# Minibinder notebook: a STAS/SEC14 domain-containing protein from an unclassified Maricaulis

The target is a STAS/SEC14 domain-containing protein from an unclassified Maricaulis.

Target sequence: MQDNRFGFRIDQDAEHGLVTQEIWGVTTPEGLADSAQALGEVCEQNRWPRILMLVSRSDARFSPAQFIAMFEGFVTAFPYVRRIAYTLDLEAHDTEQMLLDTLAWRHQIKVGFFDDVAQARRWVTAS

Starting binder sequence: MKVSKENLRIVLRYIVAKDLSEDLVIRLIESAERTKSGPVTVTIDDEDAEAFLELLSMWREENA

Predicted structure:
Amino acid sequence: MQDNRFGFRIDQDAEHGLVTQEIWGVTTPEGLADSAQALGEVCEQNRWPRILMLVSRSDARFSPAQFIAMFEGFVTAFPYVRRIAYTLDLEAHDTEQMLLDTLAWRHQIKVGFFDDVAQARRWVTAS
Amino acid sequence: MKVSKENLRIVLRYIVAKDLSEDLVIRLIESAERTKSGPVTVTIDDEDAEAFLELLSMWREENA
């Protein structure tokens, strides 16, 4: 049986002011909230402007409405976040990209979408 | 109704810029998720077609 258990980890890179969160497994609305709360605790402490989201192994099981509520709450609480990169399967997630692009644009946050982690890291840490 | 991905992006941004309707944003995204999209087009529900075209026209008038 394939193990699709939800999990995440958070890494901090003080040299670049970058928080990285990897999320994997079946990501329910509760998982979305748990991962966002954990990321927010780190962001509250360091107040860094850059986030790298590694979500290519996440099987999203939440609605657009649930994602909007989480995203809007997060960026309102941590307004110093200015640049976010997402790694995901670009061809499989067109609608997620459109939604994220729209929400980030509204909050003047630069967002980028990549299928390669090294490329995403270079982009999010660029000046 | 089939629309270009670029026009969907424009309309979504216009809706949020004007604080018009979170519900319409959700419906448009859900319709695009339900349908098989081509590389440059998505399908939106016919019931939203008139509102979509009206919003796109309003954006174009403001950005002419």

Structures and binding outcomes alike are computed here, not measured, and experiments could tell a different story.

## Candidate 1: leucine for Lys5, leucine for Arg13, lysine for Ala17, glutamate for Asp19

Four mutations entered the starting design together: leucine in place of Lys5, leucine in place of Arg13 and lysine in place of Ala17, all on helix 1, and glutamate in place of Asp19 in the loop that follows. The set was predicted to impair binding severely, so the starting design stayed the current lead. In it, the binder's Lys5 and Arg13 form salt bridges with the target's Asp94 and Asp101, Ala17 lies against the target's Trp105, and Asp19 pairs with the target's Arg106. The model could not place the altered interface reliably. Leucine carries no charge to answer either aspartate, which may be part of the loss, but the four mutations cannot be separated.

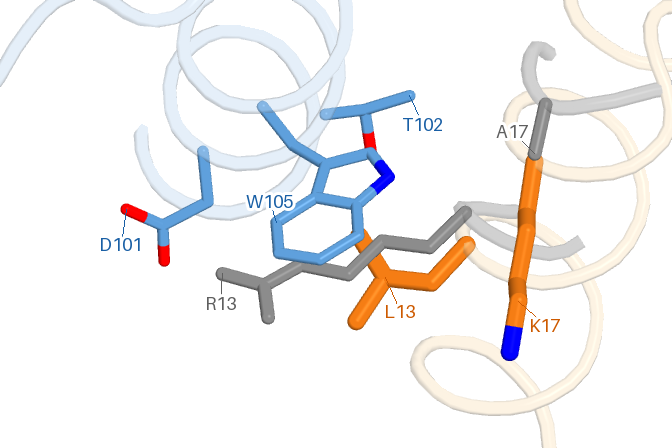
Close-up of leucine in place of Arg13 and lysine in place of Ala17, near target residues Asp101, Thr102 and Trp105; old side chains are gray, new ones orange and the target's residues blue. Throughout, dashed lines are the polar contacts of just the one model drawn; only those that persist from model to model count as bonds in the text.

## Candidate 2: phenylalanine for Lys5, phenylalanine for Arg13, leucine for Ile26, proline for Ala32

This candidate put phenylalanine in place of both Lys5 and Arg13 on helix 1, and leucine in place of Ile26 and proline in place of Ala32 on helix 2. Predicted affinity was much lower, and none of the mutations was kept. Before the change, Ile26 rested on the target's Ala65 and Ile68, Ala32 only grazed the target's Thr95, and the two basic residues held their salt bridges. Afterward, no trustworthy arrangement emerged. Proline is a poor fit inside a helix, so it may have contributed, though the grouping hides its share.

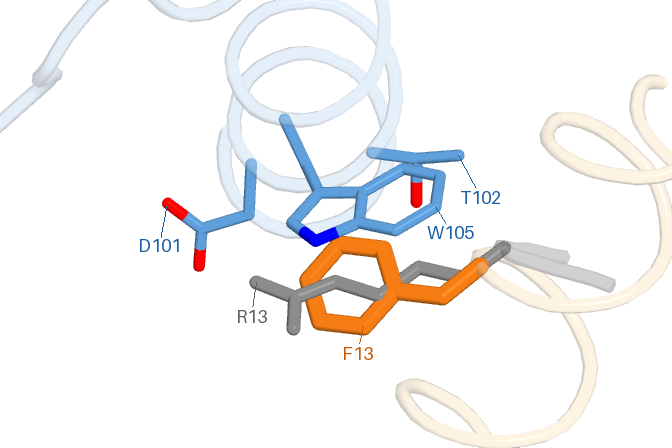
Close-up of phenylalanine in place of Arg13, with target residues Asp101, Thr102 and Trp105.

## Candidate 3: glutamine for Ile26

A single mutation was tested on helix 2: glutamine in place of Ile26. It was computed to be unfavorable, by a plain margin, and the current lead was unchanged. Ile26 offers a greasy side chain to the target's Ala65 and Ile68. With glutamine there, the predicted pose was too uncertain to show what replaced those contacts. Since nothing else changed, the loss belongs to this position, and the likely reason is that a polar side chain suits a greasy patch poorly.

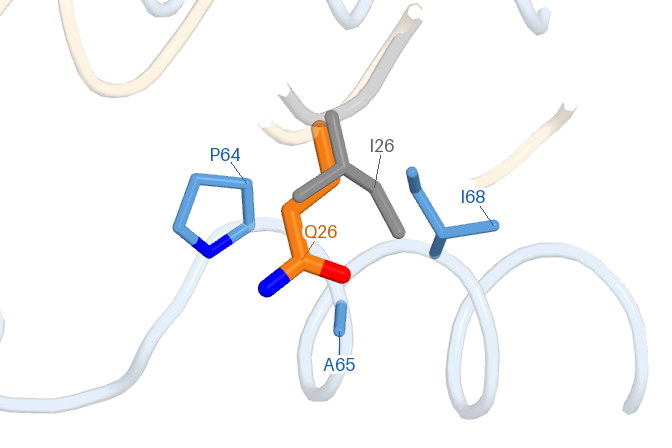
Close-up of glutamine in place of Ile26, with target residues Pro64, Ala65 and Ile68.

## Candidate 4: histidine for Lys5, tyrosine for Glu33

Here histidine took the place of Lys5 on helix 1, and tyrosine the place of Glu33 on helix 2. The pair was predicted to impair binding by a large margin and was dropped. Lys5 had paired with the target's Asp94 and covered part of its Met98. Glu33 lay on the target's Thr95, with its negative charge close to that of the target's Glu96. Neither new side chain could be placed with confidence. Histidine is usually a weaker positive partner than lysine, a possible cause, but tyrosine's effect was not isolated.

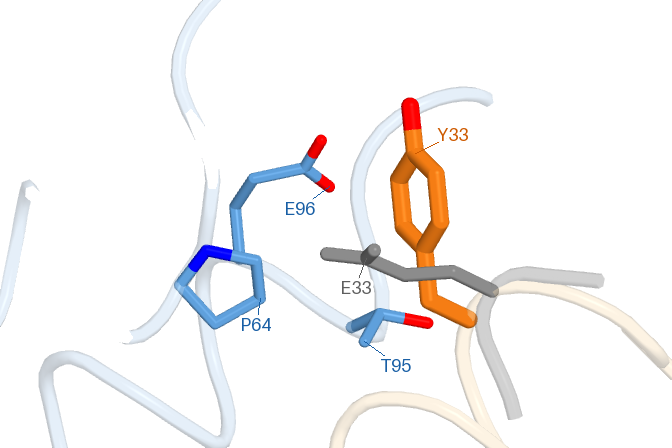
Close-up of tyrosine in place of Glu33, with target residues Pro64, Thr95 and Glu96.

## Candidate 5: methionine for Leu8, glutamine for Glu33

Methionine in place of Leu8 on helix 1 was combined with glutamine in place of Glu33 on helix 2. Together they were predicted to improve binding by a large margin, and both were carried forward in a new current lead. Leu8 had packed against the target's Met98, whereas Met8 made only slight contact with it. Gln33 kept its place against the target's Thr95 without bringing a negative charge near the target's Glu96. Relief of that repulsion is a reasonable explanation, although the two mutations were not tested apart.

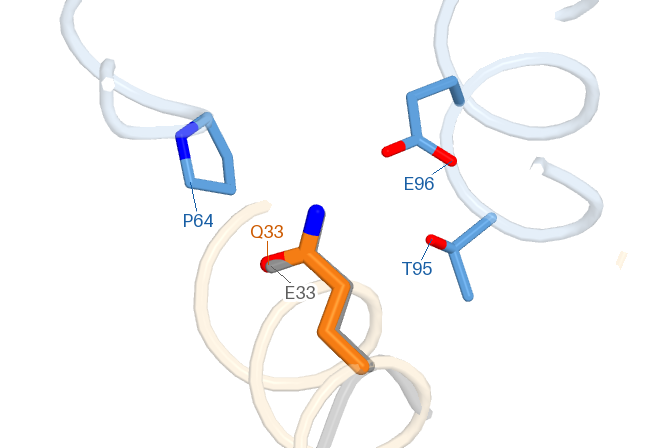
Close-up of glutamine in place of Glu33, with target residues Pro64, Thr95 and Glu96.

## Candidate 6: alanine for Leu12, lysine for Arg13, alanine for Ile29, valine for Gln33

On helix 1, alanine replaced Leu12 and lysine replaced Arg13; on helix 2, alanine replaced Ile29 and valine replaced Gln33. Predicted affinity was far lower, and the current lead stood. There, Leu12 sits on the target's Thr102, while Ile29 covers the target's Pro64 and Leu99. The model gave no dependable view of the new contacts. Alanine is much smaller than leucine or isoleucine, so lost greasy surface may have mattered. Lysine preserved the charge at position 13, yet its own effect remains unknown.

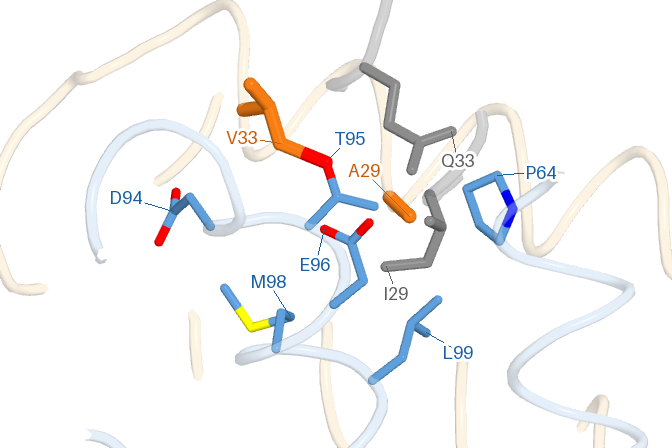
Close-up of alanine in place of Ile29 and valine in place of Gln33, with target residues Pro64, Asp94, Thr95, Glu96, Met98 and Leu99.

## Candidate 7: phenylalanine for Lys5, isoleucine for Leu12

Two helix 1 positions changed: phenylalanine in place of Lys5 and isoleucine in place of Leu12. The combination was computed to be strongly unfavorable, and neither mutation was retained. In the current lead, Lys5 both touched and paired with the target's Asp94 while also lying on its Met98; Leu12 met the target's Thr102. The placement of the replacements was unclear. Isoleucine is about as greasy as leucine, so the missing positive charge at position 5 is the more obvious suspect, but not a proven one.

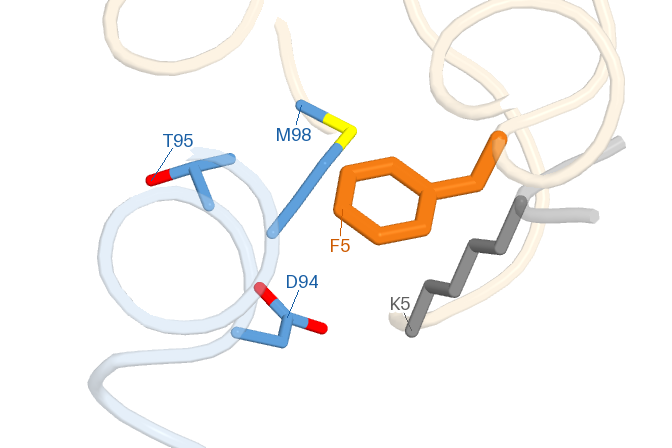
Close-up of phenylalanine in place of Lys5, with target residues Asp94, Thr95 and Met98.

## Candidate 8: alanine for Gln33

Alanine in place of Gln33, on helix 2, was tried alone. Predicted affinity was essentially unchanged, so the current lead kept glutamine. Both side chains contacted the target's Thr95, and with alanine present the binder's Ile29 also reached the target's Met98. Like glutamine, alanine has no charge to set against the target's Glu96, which may be why the position tolerated the swap.

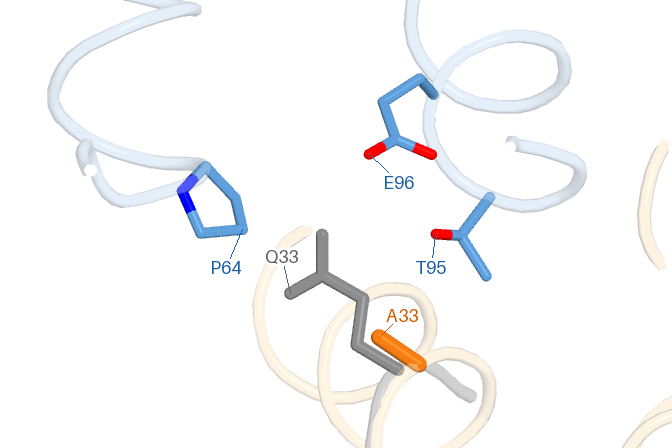
Close-up of alanine in place of Gln33, with target residues Pro64, Thr95 and Glu96.

## Candidate 9: tyrosine for Val16, lysine for Ala17, tryptophan for Ile26, methionine for Val42

This set placed tyrosine at Val16 and lysine at Ala17 on helix 1, tryptophan at Ile26 on helix 2, and methionine at Val42 on strand 2. It was predicted to impair binding greatly, and the current lead was left as it was. Val16 had nestled against the target's Thr102, Trp105 and Arg106, next to Ala17 on the same Trp105; Val42 had touched the target's Met98. No settled pose was found for the new side chains. Several are much bulkier than those they replaced and may not fit, but the damage cannot be assigned to one.

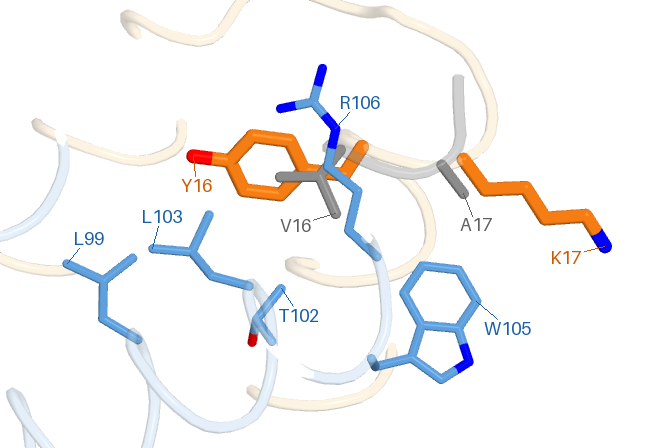
Close-up of tyrosine in place of Val16 and lysine in place of Ala17, with target residues Leu99, Thr102, Leu103, Trp105 and Arg106.

## Candidate 10: threonine for Arg9, alanine for Leu12, tryptophan for Arg13, methionine for Gln33

Threonine in place of Arg9, alanine in place of Leu12 and tryptophan in place of Arg13 altered helix 1, while methionine in place of Gln33 altered helix 2. Predicted affinity was much lower, and all four were set aside. Arg9 had only brushed the target's Asp101, but Arg13 formed a salt bridge with it and lay on the target's Trp105. The new interface could not be resolved. Tryptophan is aromatic but uncharged, so it cannot replace arginine's pairing with Asp101; that may explain part of the result.

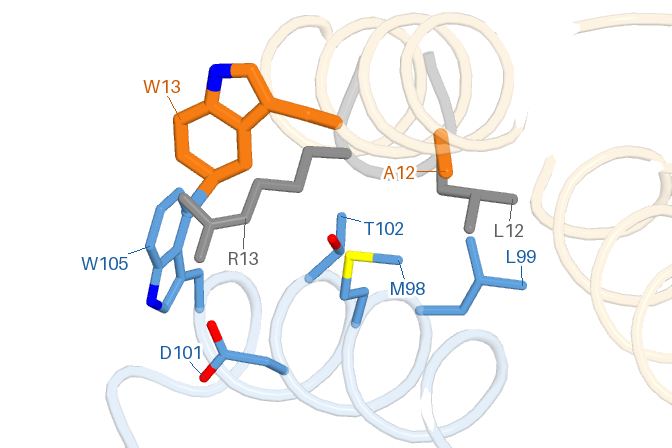
Close-up of tryptophan in place of Arg13 and alanine in place of Leu12, with target residues Met98, Leu99, Asp101, Thr102 and Trp105.

## Candidate 11: asparagine for Leu12

Asparagine in place of Leu12 tested one helix 1 position by itself. The mutation was computed to be highly unfavorable, and leucine remained in the current lead. The contacts alone do not account for this: Asn12 still lay against the target's Thr102, and the binder's Ile29 even gained contact with the target's Met98. Asparagine is polar where leucine is greasy, a difference that may carry a cost the contacts do not reveal.

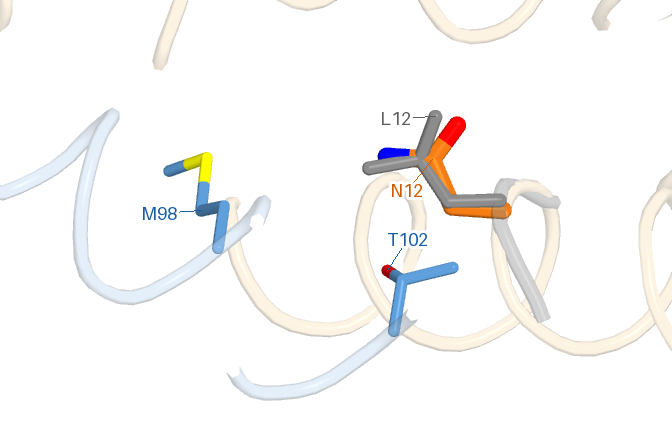
Close-up of asparagine in place of Leu12, with target residues Met98 and Thr102.

## Candidate 12: isoleucine for Met8, methionine for Glu22

Isoleucine in place of Met8 on helix 1 was paired with methionine in place of Glu22 near the start of helix 2. Binding was predicted to be severely impaired, and the current lead did not change. Position 8 still made faint contact with the target's Met98, and position 22 still packed against the target's Ile68. With the same contacts before and after, the model offers no visible reason for the drop, nor a way to divide it between the two mutations.

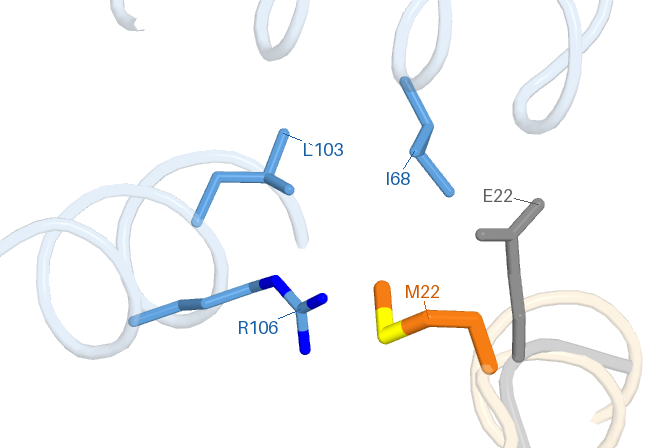
Close-up of methionine in place of Glu22, with target residues Ile68, Leu103 and Arg106.

## Candidate 13: alanine for Met58

The mutation here was alanine in place of Met58, on helix 3. Its predicted effect on binding was negligible, and methionine was kept. Neither side chain made lasting contact with the target. That distance from the interface fits the flat outcome.

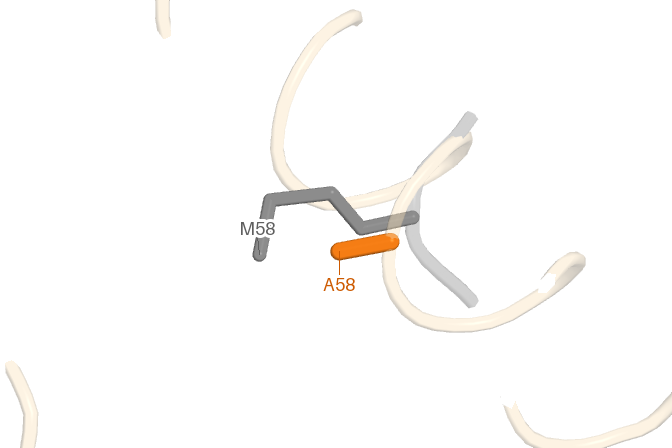
Close-up of alanine in place of Met58, where no target residue is close enough to be drawn.

## Candidate 14: phenylalanine for Val42

Phenylalanine in place of Val42, on strand 2, was tested alone. It was predicted to improve binding by a clear margin, and became part of the new current lead. Val42 had met only the target's Met98; Phe42 covered the target's Asp94 and Thr95 as well. The binder's Met8, Arg9 and Leu12 also came to rest on Met98, while Lys5 gave up that contact but kept its salt bridge with Asp94. A larger, greasy aromatic side chain probably helps by covering more of this surface.

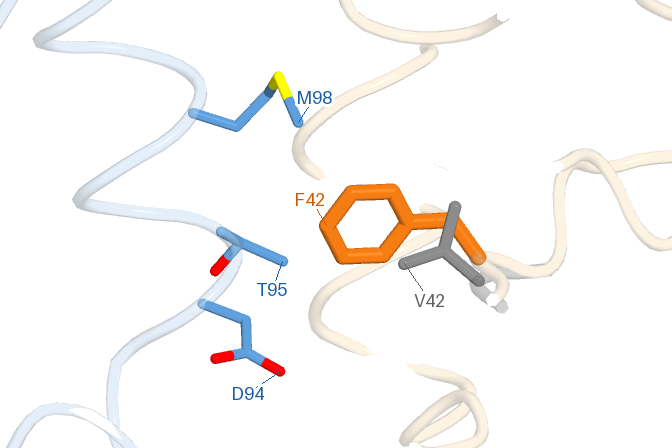
Close-up of phenylalanine in place of Val42, with target residues Asp94, Thr95 and Met98.

## Candidate 15: glutamine for Glu22

Glutamine in place of Glu22, on helix 2, was the only mutation. Predicted affinity was about the same, so glutamate stayed in the current lead. Contact with the target's Ile68 became slighter. The two side chains are similar in size, and the negative charge seems to matter little here.

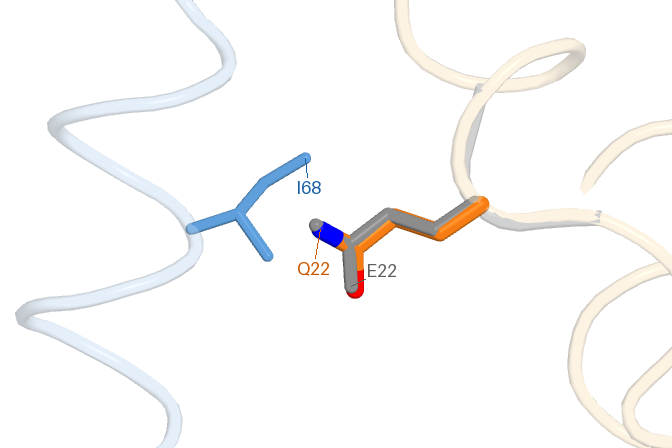
Close-up of glutamine in place of Glu22, with target residue Ile68.

## Candidate 16: methionine for Lys5, valine for Leu12, threonine for Ile29, threonine for Ala32

Methionine in place of Lys5 and valine in place of Leu12 changed helix 1, and threonine in place of both Ile29 and Ala32 changed helix 2. The group was computed to be very unfavorable and was not carried forward. In the current lead, Leu12 spanned the target's Met98 and Thr102, and Ile29 covered the target's Pro64, Met98 and Leu99. The predicted pose gave no firm replacement for these contacts. Methionine's lack of charge opposite Asp94 may have hurt, but the other mutations could also be responsible.

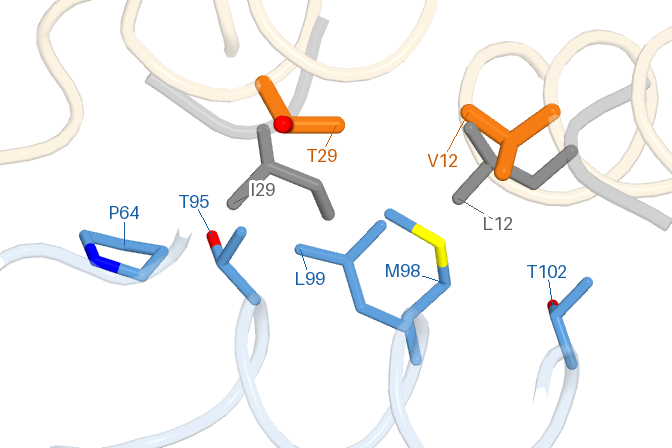
Close-up of threonine in place of Ile29 and valine in place of Leu12, with target residues Pro64, Thr95, Met98, Leu99 and Thr102.

## Candidate 17: glutamate for Leu12, lysine for Arg13, isoleucine for Glu22, methionine for Gln33

Glutamate replaced Leu12 and lysine replaced Arg13 on helix 1, with isoleucine for Glu22 and methionine for Gln33 on helix 2. Together they were predicted to impair binding heavily, leaving the current lead in place. The model did not settle on a credible interface. Glutamate puts a negative charge where leucine had met the target's Met98 and Thr102, a likely burden, though its share was not isolated.

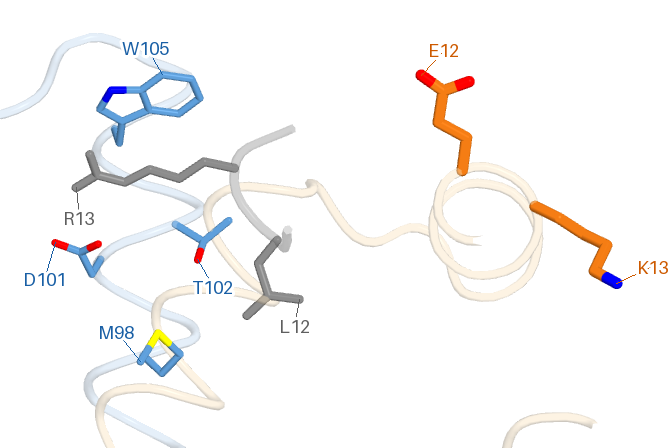
Close-up of lysine in place of Arg13 and glutamate in place of Leu12, laid onto the earlier design's pose, with target residues Met98, Asp101, Thr102 and Trp105.

## Candidate 18: glutamine for Glu22, phenylalanine for Leu28, threonine for Gly38, glutamine for Met58

Glutamine in place of Glu22 and phenylalanine in place of Leu28 fell on helix 2, threonine in place of Gly38 in the next loop, and glutamine in place of Met58 on helix 3. The combination was predicted to improve binding clearly, and all four mutations were carried forward. Gln22 packed against the target's Ile68, and Thr38 lightly touched the target's Asp94; positions 28 and 58 made no steady contact. New hydrogen bonds linked the binder's Gln33 to the target's Thr95, its Ser37 to Asp94, and the backbone of its Val16 to Arg106. These may support the gain, but which mutation brought them about is unknown.

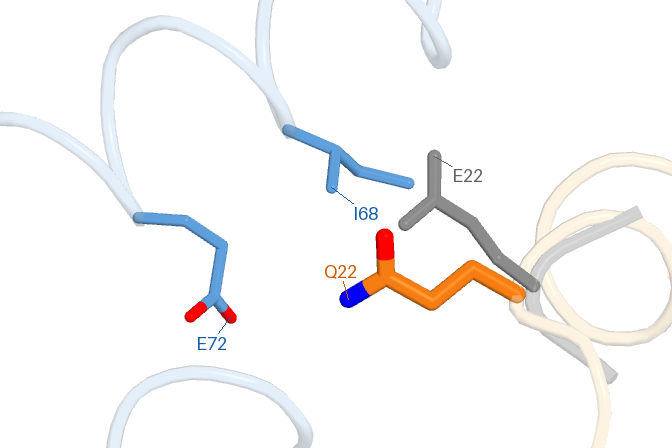
Close-up of glutamine in place of Glu22, with target residues Ile68 and Glu72.

## The overall best design

Candidate 18 finished as the overall best, with predicted affinity far higher than that of the starting design. It combines Met8, Gln22, Phe28, Gln33, Thr38, Phe42 and Gln58.

Final binder sequence: MKVSKENMRIVLRYIVAKDLSQDLVIRFIESAQRTKSTPVTFTIDDEDAEAFLELLSQWREENA

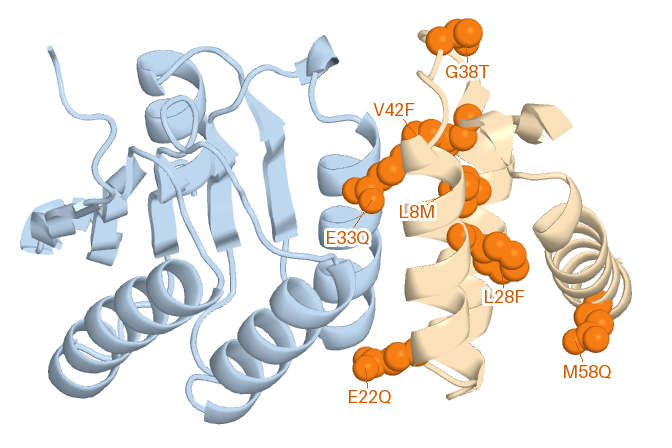
The whole final complex, with the target pale blue, the binder pale orange, and the side chains that differ from the start shown as orange spheres.

## What this target wants from a binder

The predictions favor positive charge on helix 1 facing the target's Asp94 and Asp101. Lys5 and Arg13 fill those roles; every set that replaced either one fared far worse, even when lysine stood in for Arg13. Those mutations always came in company, so the lesson is strong but not isolated. Asp19, opposite the target's Arg106, is a sensible charge match that was tested only within a group.

Between the charges, greasy side chains are favored. Leu12 serves the target's Met98 and Thr102, and Ile26 serves its Ala65 and Ile68; a polar replacement alone was predicted to hurt at each. Ile29 appears to play a similar part over Pro64, Met98 and Leu99, though it was changed only in groups. Phenylalanine at position 42 has the clearest support of any gain, having improved predicted binding by itself. Val16 and Ala17 fit beside Trp105, and the bulkier sets tried there did poorly.

Position 33, near the target's Glu96, seems best left uncharged and modest in size: glutamine and alanine performed alike, while tyrosine, valine and methionine appeared only in failing groups. Position 22 accepts glutamate or glutamine, but greasy replacements came only in sets that failed. Position 58, away from the target, tolerated alanine.

What the predictions advise against, then, is giving up the basic residues facing Asp94 and Asp101, placing polar groups at positions 12 or 26, and setting a negative charge beside Glu96.